# Fitting a minibinder to the helical face of a spore coat protein

The surface this binder covers is built from helices, with hydrophobic side chains set among polar and charged ones. It belongs to a spore coat protein from Bacillota, and the sequence used here may be just one domain of it.

The target: MSLNLSQKERMLLNDQKSHEQICIQKYNNYASQAQDPELKRLFSTYAGQEQQHLNTINQILAGQVPNTNQQQSQQGQQASAMSQAQTAGQVGMKNQNDAALCEDMLMTEKYVSGVYNISIFEFADANVRQALNHIQKEEQQHGEGIFNYMKSHGMYNVQQ

The starting minibinder, 94 residues long: SSFIEELEGLSPAEIKRRLARRILDLGRYIFGPDDDGYGDNSFRRKRNWDDVEYYINMAVRLYFVHFVPGIDEDELRELREEIRREMREYLDEQ

A model of the two together, with the target as the first chain:
Amino acid sequence: MSLNLSQKERMLLNDQKSHEQICIQKYNNYASQAQDPELKRLFSTYAGQEQQHLNTINQILAGQVPNTNQQQSQQGQQASAMSQAQTAGQVGMKNQNDAALCEDMLMTEKYVSGVYNISIFEFADANVRQALNHIQKEEQQHGEGIFNYMKSHGMYNVQQ
Amino acid sequence: SSFIEELEGLSPAEIKRRLARRILDLGRYIFGPDDDGYGDNSFRRKRNWDDVEYYINMAVRLYFVHFVPGIDEDELRELREEIRREMREYLDEQ
């Protein structure tokens, strides 16, 4: 059944799509830059989850109800993410300070999660809101995971 | 095509204009008058300037740091102030 999205709803979803694409680019780039193998795995795991978020948003934009197990073709999405990751790796942060990478990703997760929170009630369809709430919860879990990594590795002053 | 794909091949100056326009357009939809049929107070949280400031700070850093190589904190500050000024003008006129 096709969703009937208003212009405002479509605008907001396109913005959230851009946020997810940026997160994929950052996590992939920083996974390659991180020196600690644990951090590389953490960033790579989160990049994969951000790809799933992007897939969900694209399904909504295509008018699909987002509550089924839709393991859509990830090849096109992965190709786009890898191309964007290459570009980000050329122009993004170049330091090898794992703490700086964590600081940037924690701030990124806070901002992306905040935008979902601000915009959630603009969506009329309850299944769309449920999908976006799920994505926002996972962004909060990403932030928690990064914070816990920083805390366990002595990065205590990063949050100030 | 996505907004990100629309930036490909553009000059740095055009990229900055597109980013600023997008941030303002979306902010105007989020914080502007509610005309979507839900009613002002049934679902929507009250808007206040702190939420607008949070949005602008987030959006400027997320988009400009990522797409504008070499941008520094002074330019980011100037962009935030300009976007904030334009958003305040818009909201005050509503």
């Amino acid at each position: 059944m096709s969703l009937n999205l208003s212009q405002k709803e479509r605008m907001l979803l396109n913005d959230q799509k851009s946020h997810e694409q940026i997160c994929i680019q950052k996590y992939n780039n920083y996974a390659s830059q991180a020196q600690d193998p644990e951090l590389k795995r953490l960033f790579s795991t989160y990049a994969g989850q951000e790809q799933q978020h992007l897939n969900t948003i694209n399904q909504i934009l295509a008018g699909q109800v987002p509550n089924t197990n839709q393991q859509q073709s990830q090849q096109g999405q992965q190709a786009s993410a890898m191309s964007q990751a290459q570009t980000a790796g050329q122009v993004g942060m170049k330091n090898q300070n794992d703490a700086a990478l964590c600081e940037d990703m924690l701030m990124t997760e806070k901002y992306v999660s905040g935008v979902y929170n601000i915009s959630i009630f603009e969506f009329a369809d309850a299944n769309v809101r449920q999908a976006l709430n799920h994505i926002q919860k996972e962004e909060q879990q990403h932030g928690e995971g990064i914070f816990n990594y920083m805390k366990s590795h002595g990065m205590y002053n990063v949050q100030q | 095509s996505s907004f990100i794909e629309e930036l490909e091949g553009l000059s740095p100056a055009e990229i900055k204009r597109r980013l600023a326009r997008r941030i303002l357009d979306l902010g105007r939809y989020i914080f502007g008058p509610d005309d979507d049929g839900y009613g002002d107070n049934s679902f929507r949280r009250k808007r206040n300037w702190d939420d607008v400031e949070y949005y602008i700070n987030m959006a400027v850093r997320l988009y400009f740091v990522h797409f504008v190589p070499g941008i520094d904190e002074d330019e980011l500050r100037e962009l935030r102030e300009e976007i904030r000024r334009e958003m305040r003008e818009y909201l005050d006129e509503q």

None of these binders has been made or tested, so all structures and binding effects are predictions. Each design adds substitutions to the best binder so far, called the parent, and replaces it only by coming out ahead.

## Contacts across the target's helices

What does R44D/Y54V do? In the parent's third helix, Arg44 forms a salt bridge with target Glu122 and lies near the like charge of target Lys8. Binder Tyr54 hydrogen-bonds to the backbone of target Lys110 and rests on target Gly114. The design is predicted to bind more weakly, and its placement is uncertain. Aspartate may repel Glu122, though either substitution could be responsible.

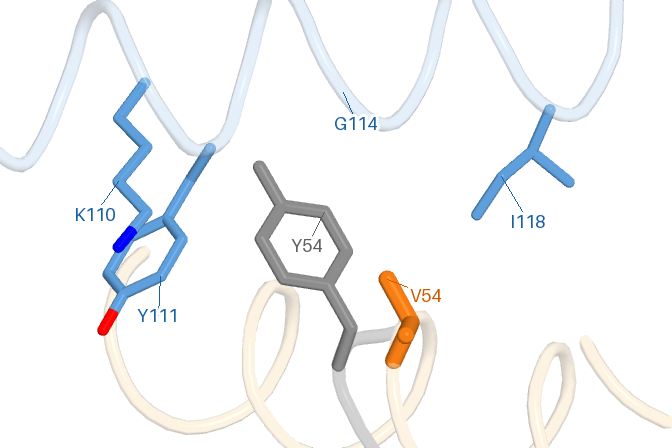
Y54V, with the old side chain in gray, the new one in orange, and target Lys110, Tyr111, Gly114 and Ile118 in blue. Only one of the repeated predictions is pictured each time, with dashes for its possible hydrogen bonds; the text counts only contacts that most of the models share.

How does R22N/F43Y fare? From the binder's second helix, Arg22 pairs with target Asp15 and hydrogen-bonds to the target's Ser18 and Asn14 backbone. Phe43, on its third helix, lies against target Phe121. This pair comes out behind in the prediction, with no reliable pose. Asparagine is neutral and probably too short to reproduce arginine's network.

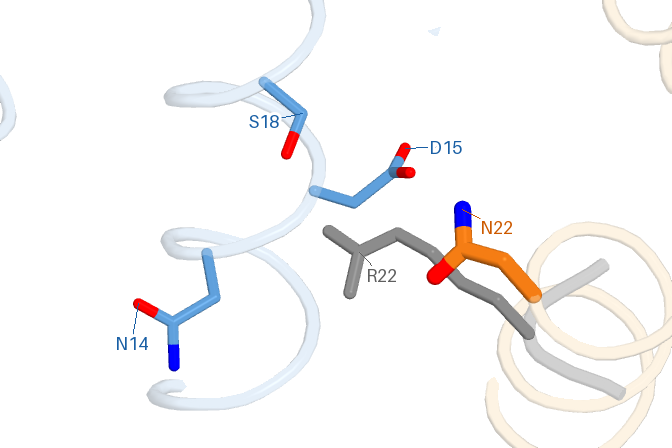
R22N beside target Asn14, Asp15 and Ser18.

What about I4K/Y38L? Ile4, on the binder's first helix, touches target Ser18 and Gln21, while binder Tyr38 sits in a loop without a consistent partner. The substitutions are expected to hurt. No clear binding arrangement emerges, but a charged lysine may be a poor replacement for compact nonpolar packing.

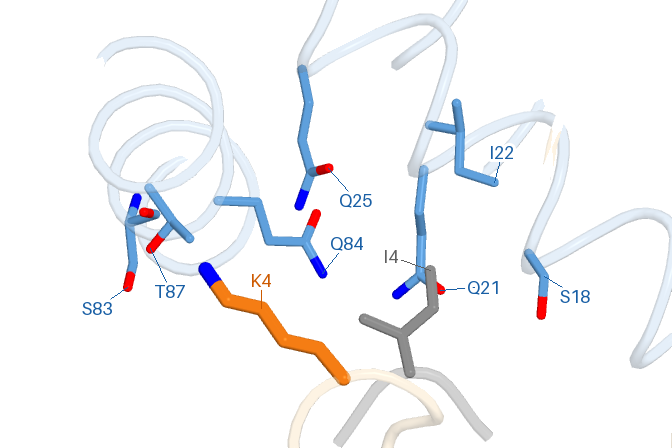
I4K, laid onto the parent's pose, near target Ser18, Gln21, Ile22 and Gln25.

What happens with F43L/H66D? Binder Phe43 meets target Phe121, and His66, toward the other end of the same helix, leans on target Ile22 and Gln25 and hydrogen-bonds to the latter. Predicted binding is much weaker, and the binder cannot be placed with confidence. Losing both rings may loosen both ends of the helix.

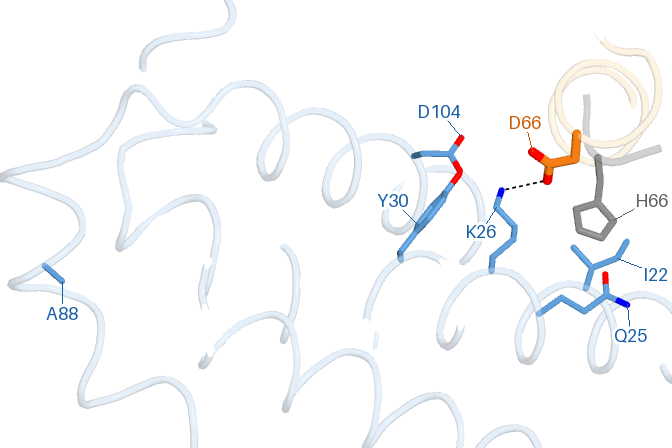
H66D with nearby target residues, including Ile22, Gln25 and Lys26.

Where does Y38D/L62D land? Binder Tyr38 has no lasting contact, whereas Leu62 on its third helix nestles against target His19 and Ile22. The design is inferior by the score and lacks a dependable pose. A plausible cost is stripping water from a charged aspartate where leucine used to fit.

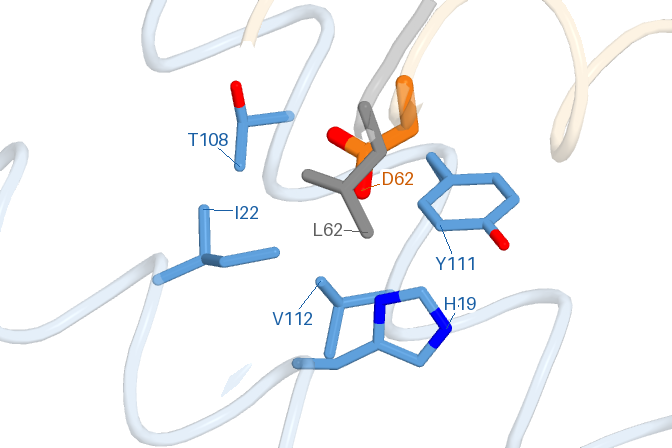
L62D among target His19, Ile22, Thr108, Tyr111 and Val112.

Does Y29F/Y54V shift the prediction? Tyr29, on the binder's second helix, hydrogen-bonds to target Gln7, has a backbone hydrogen bond with target Lys8, and lies along target Lys8 and Met11. Binder Tyr54 reaches target Lys110 and Gly114. The pair is predicted to be tolerated, with about the same result, so the parent stays.

Binder Phe29 loses the hydrogen bonds but contacts target Gln7, Lys8 and Met11. Binder Val54 only grazes target Ile118, and binder Arg61 settles against target Tyr111. Both tyrosine hydroxyls seem dispensable here, which makes R44D the likelier problem in the first design.

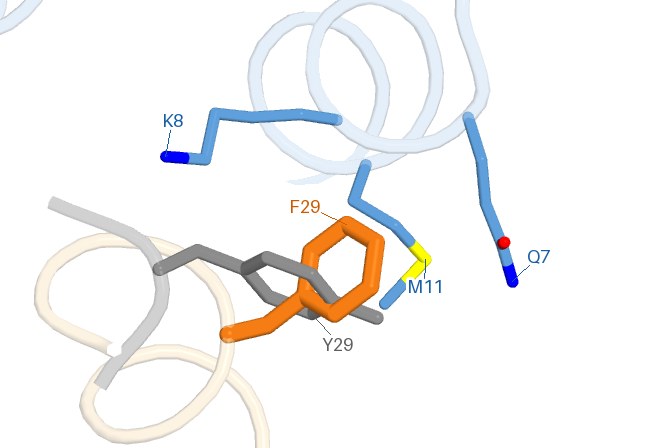
Y29F next to target Gln7, Lys8 and Met11.

## Around target Ile22 and out to the rim

How does I4A/L62D compare? Binder Ile4 covers target Ser18 and Gln21, and binder Leu62 covers target His19 and Ile22. The prediction puts this design behind the parent and leaves its docking unresolved. L62D has now lost ground with different companions, which casts suspicion on the aspartate, although alanine also offers less packing surface.

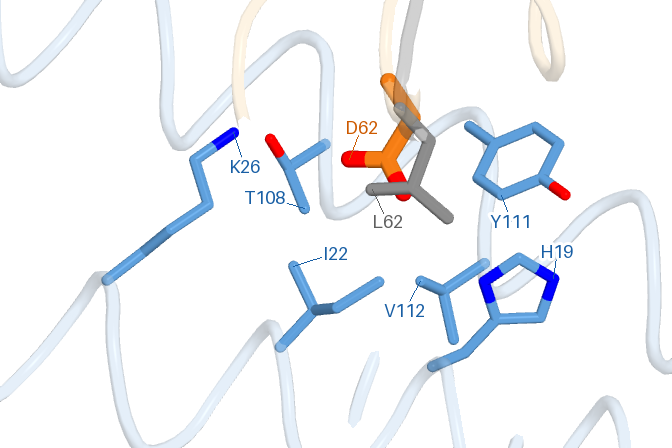
L62D near target His19, Ile22, Lys26 and Tyr111.

What follows from Y38E/F67Y? Binder Tyr38 makes no regular contact, and Phe67, at the end of its third helix, presses on target Ile22. The combination is predicted to be damaging. An added hydroxyl might sit poorly beside isoleucine, but with no trustworthy pose, the new loop charge cannot be ruled out.

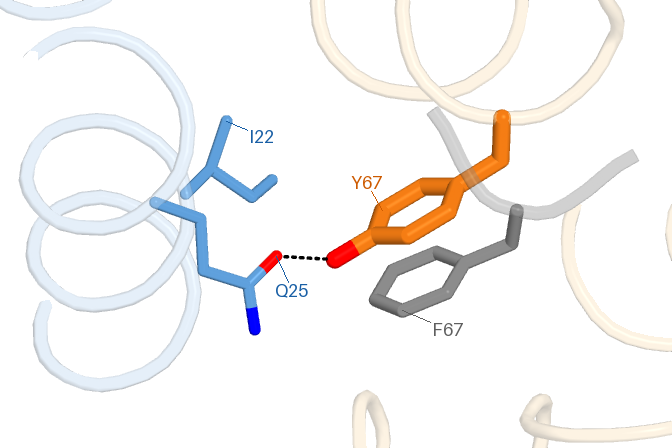
F67Y beside target Ile22 and Gln25.

And R22Q/H66Y? Binder Arg22 ties together target Asn14, Asp15 and Ser18, while binder His66 engages target Ile22 and Gln25. Weaker binding is predicted, with no settled geometry. Glutamine can hydrogen-bond but cannot form a salt bridge, and tyrosine may not fit where the smaller histidine does.

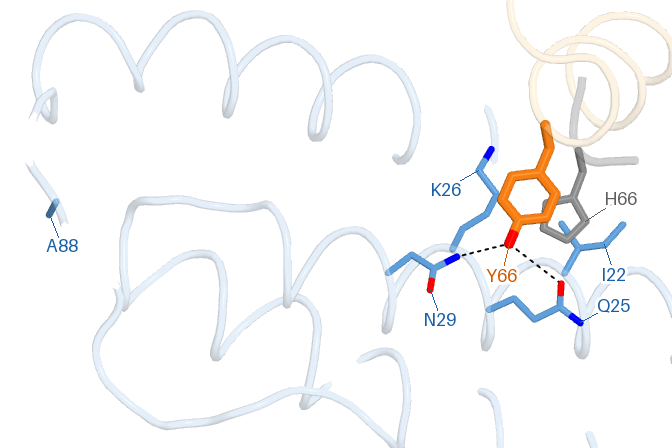
H66Y near target Ile22, Gln25, Lys26 and Asn29.

What is the effect of R45W/P69H? Arg45, on the binder's third helix, has no stable partner on the target, and Pro69, in the following loop, touches target Val91. By the score this design is inferior, and its position is in doubt. The parent's contacts explain little, though replacing a rigid proline could loosen the loop.

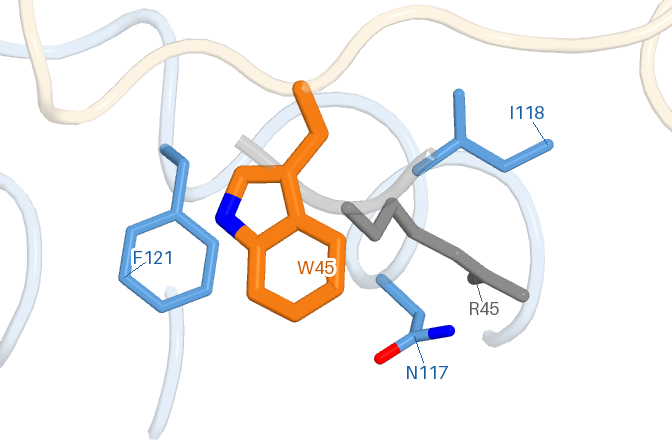
R45W with target Asn117, Ile118 and Phe121.

## The second helix over target Met11 and Asp15

What comes of L26I/R61H? Leu26, on the binder's second helix, sits against target Asp15, and Arg61, on its third, just brushes target Met107. This design is predicted to bind more tightly and becomes the parent.

Binder Ile26 reaches target Met11 as well as Asp15, binder His61 makes fuller contact with Met107, and binder Phe43 picks up target Arg129. Methionine's flexible, nonpolar side chain can mold around a branched chain or a ring, so closer packing at either site could explain the gain.

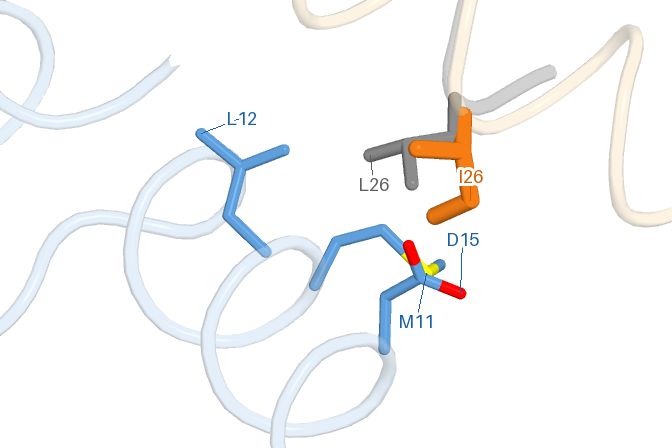
L26I beside target Met11, Leu12 and Asp15.

How does the new parent take D25P/Y29R? Both sites are on its second helix, where Asp25 has no persistent target contact and Tyr29 engages target Gln7, Lys8 and Met11. The pair comes out ahead in the prediction, and both substitutions are carried forward.

Binder Pro25 skims target Met11, while binder Arg29 keeps the packing on Lys8 and Met11 without the hydrogen bonds. Elsewhere, binder Tyr55 gains a hydrogen bond to target Asp15 and contact with target Val115, and binder Tyr54 meets target Tyr111. Binder Tyr63 lets go of target Asp15, Ser18 and His19. Proline often bends helices, so the binder may be reseating itself, but neither substitution is tested alone.

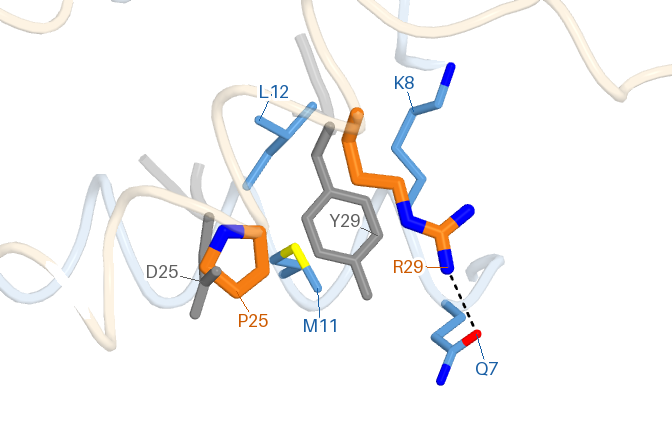
D25P/Y29R with target Gln7, Lys8, Met11 and Leu12.

What does R22N/I26W bring? In this parent, binder Arg22 hydrogen-bonds to the target's Ser18 and Asn14 backbone, and binder Ile26 spans target Met11 and Asp15. The design is far inferior by the score.

Binder Asn22 holds no consistent contact, and binder Trp26 keeps only target Asp15. Binder Arg29 loses target Lys8, although binder Tyr63 regains target His19. Asparagine apparently lacks the reach, and tryptophan may be too bulky to follow isoleucine's fit.

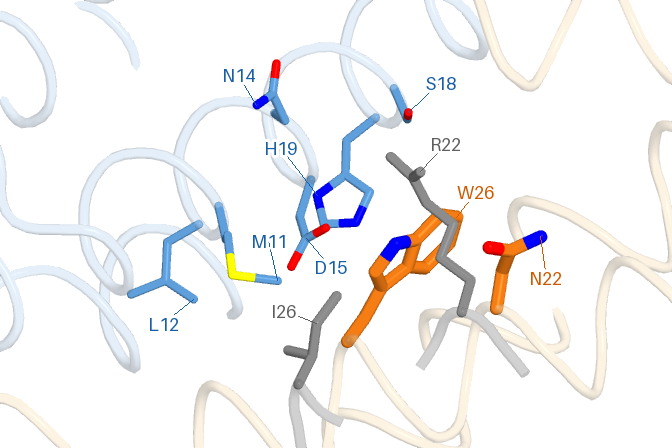
R22N/I26W near target Met11, Asn14, Asp15 and Ser18.

## From target Ile22 across to Glu122

How does E8Q/L62E turn out? Glu8, in a binder loop, lightly touches target Gln25, while binder Leu62 still sits on target His19 and Ile22. The pair is expected to hurt badly, and no convincing complex appears. Glutamate echoes the aspartate designs, suggesting that a longer acid is no more welcome at position 62.

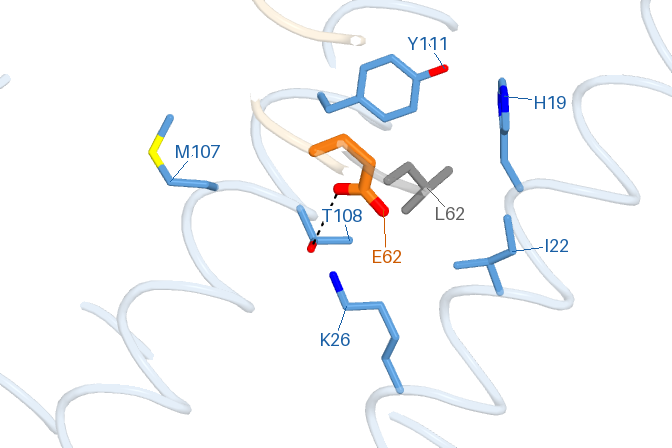
L62E among target His19, Ile22, Lys26 and Tyr111.

What about L62I/H66D? Binder Leu62 contacts target His19 and Ile22, and binder His66 lies across target Ile22, Gln25 and Lys26, with a hydrogen bond to Gln25. This design falls far behind in the prediction and has no secure pose. Both designs containing H66D suffer large losses, which points toward the missing histidine, but isoleucine's different branching could contribute.

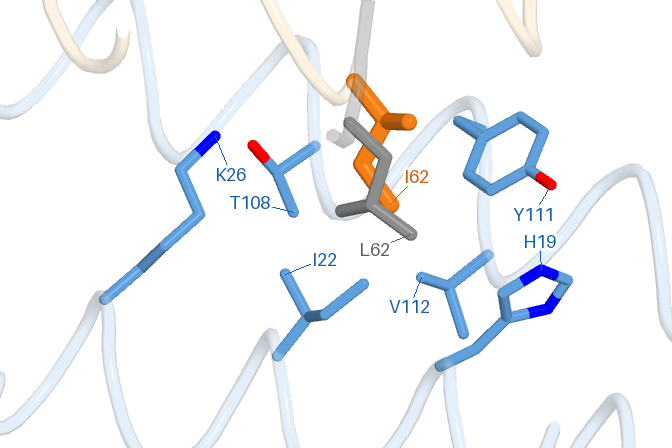
L62I with target His19, Ile22, Thr108 and Val112.

Where does R22Y/R45H stand? Binder Arg22 bonds with target Asn14 and Ser18, and binder Arg45 has no fixed target partner. Much weaker binding is predicted, with an ill-defined interface. Every replacement of Arg22 has accompanied a loss, so its long, flexible, positively charged side chain probably matters.

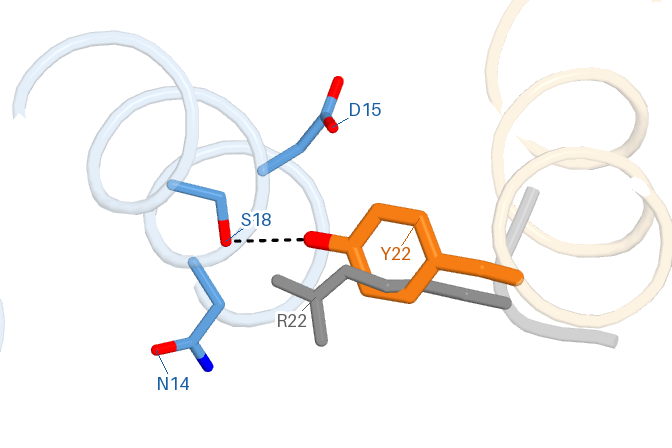
R22Y beside target Asn14, Asp15 and Ser18.

What does the prediction make of R44Q/Y63E? On the binder's third helix, Arg44 rests against target Glu122 in a salt bridge, close to target Lys8, and Tyr63 touches target Ile22. The substitutions are predicted to be very damaging. The new contacts cannot be read reliably, but losing the charge pair and putting an acid beside isoleucine are both plausible costs.

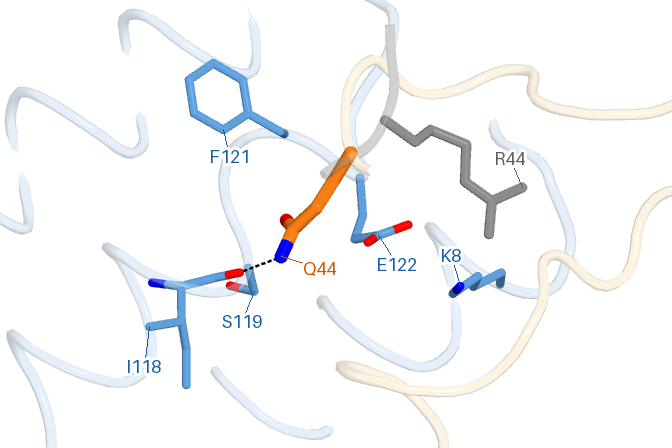
R44Q near target Lys8, Ile118, Phe121 and Glu122.

How does S2N/F43Y do? Ser2, in the binder's opening loop, makes glancing contact with target Gln21, and binder Phe43 lies against target Phe121 and Arg129. The pair is predicted to be advantageous and is kept.

Binder Asn2 still only brushes Gln21, and binder Tyr43 has no sustained target contact. Binder Arg44 loses its packing on target Glu122 but also its closeness to target Lys8. Reduced repulsion might help, though the contacts do not clearly explain the gain. The result makes R22N the likelier cause of the earlier R22N/F43Y loss.

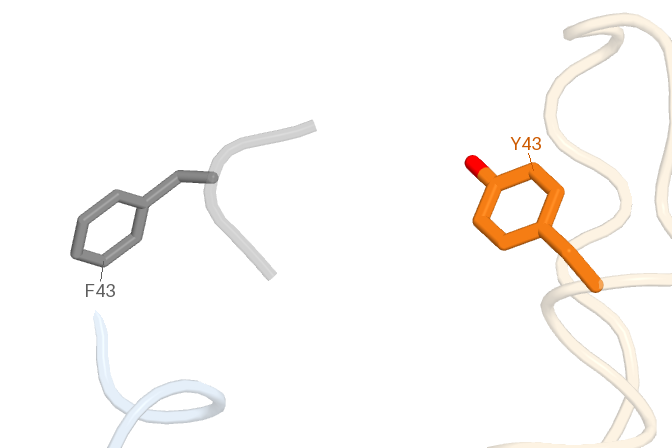
F43Y, with the old binder laid onto the new pose and no target residue near enough to draw.

## The whole interface

That last design is the best overall. It carries S2N/D25P/L26I/Y29R/F43Y/R61H, comes out far ahead of the start in the prediction, and has a confidently modelled interface.

Its sequence: SNFIEELEGLSPAEIKRRLARRILPIGRRIFGPDDDGYGDNSYRRKRNWDDVEYYINMAVHLYFVHFVPGIDEDELRELREEIRREMREYLDEQ

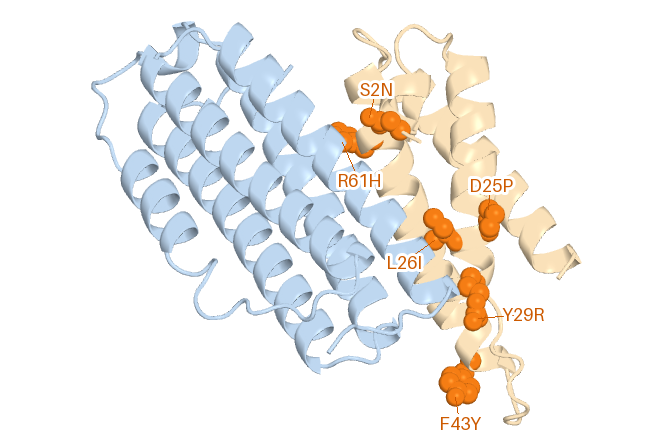
The final complex, with the target in pale blue, the binder in pale orange, and side chains that differ from the start as orange spheres.

What does this target want? Because substitutions come in pairs, each preference is an inference. The predictions favor nonpolar and aromatic cover around target Ile22, supplied by binder Ile4, Leu62, Tyr63 and Phe67, with binder His66 adding a ring that hydrogen-bonds to target Gln25. At target Asp15, they favor polar partners: a salt bridge from binder Arg22 and a hydrogen bond from binder Tyr55.

The favored binder also fits a compact Ile26 against target Met11 and gathers its Tyr54, Met58 and His61 around target Tyr111, with His61 hydrogen-bonding to target Asp104. Binder position 29 accepts either an aromatic ring or arginine, and position 43 need not touch the target.

The predictions argue against acids at binder positions 62, 63 and 66, against giving up the binder's Arg22 and, less firmly, against replacing its Ile4 or Arg44 or putting a bulky ring at position 26.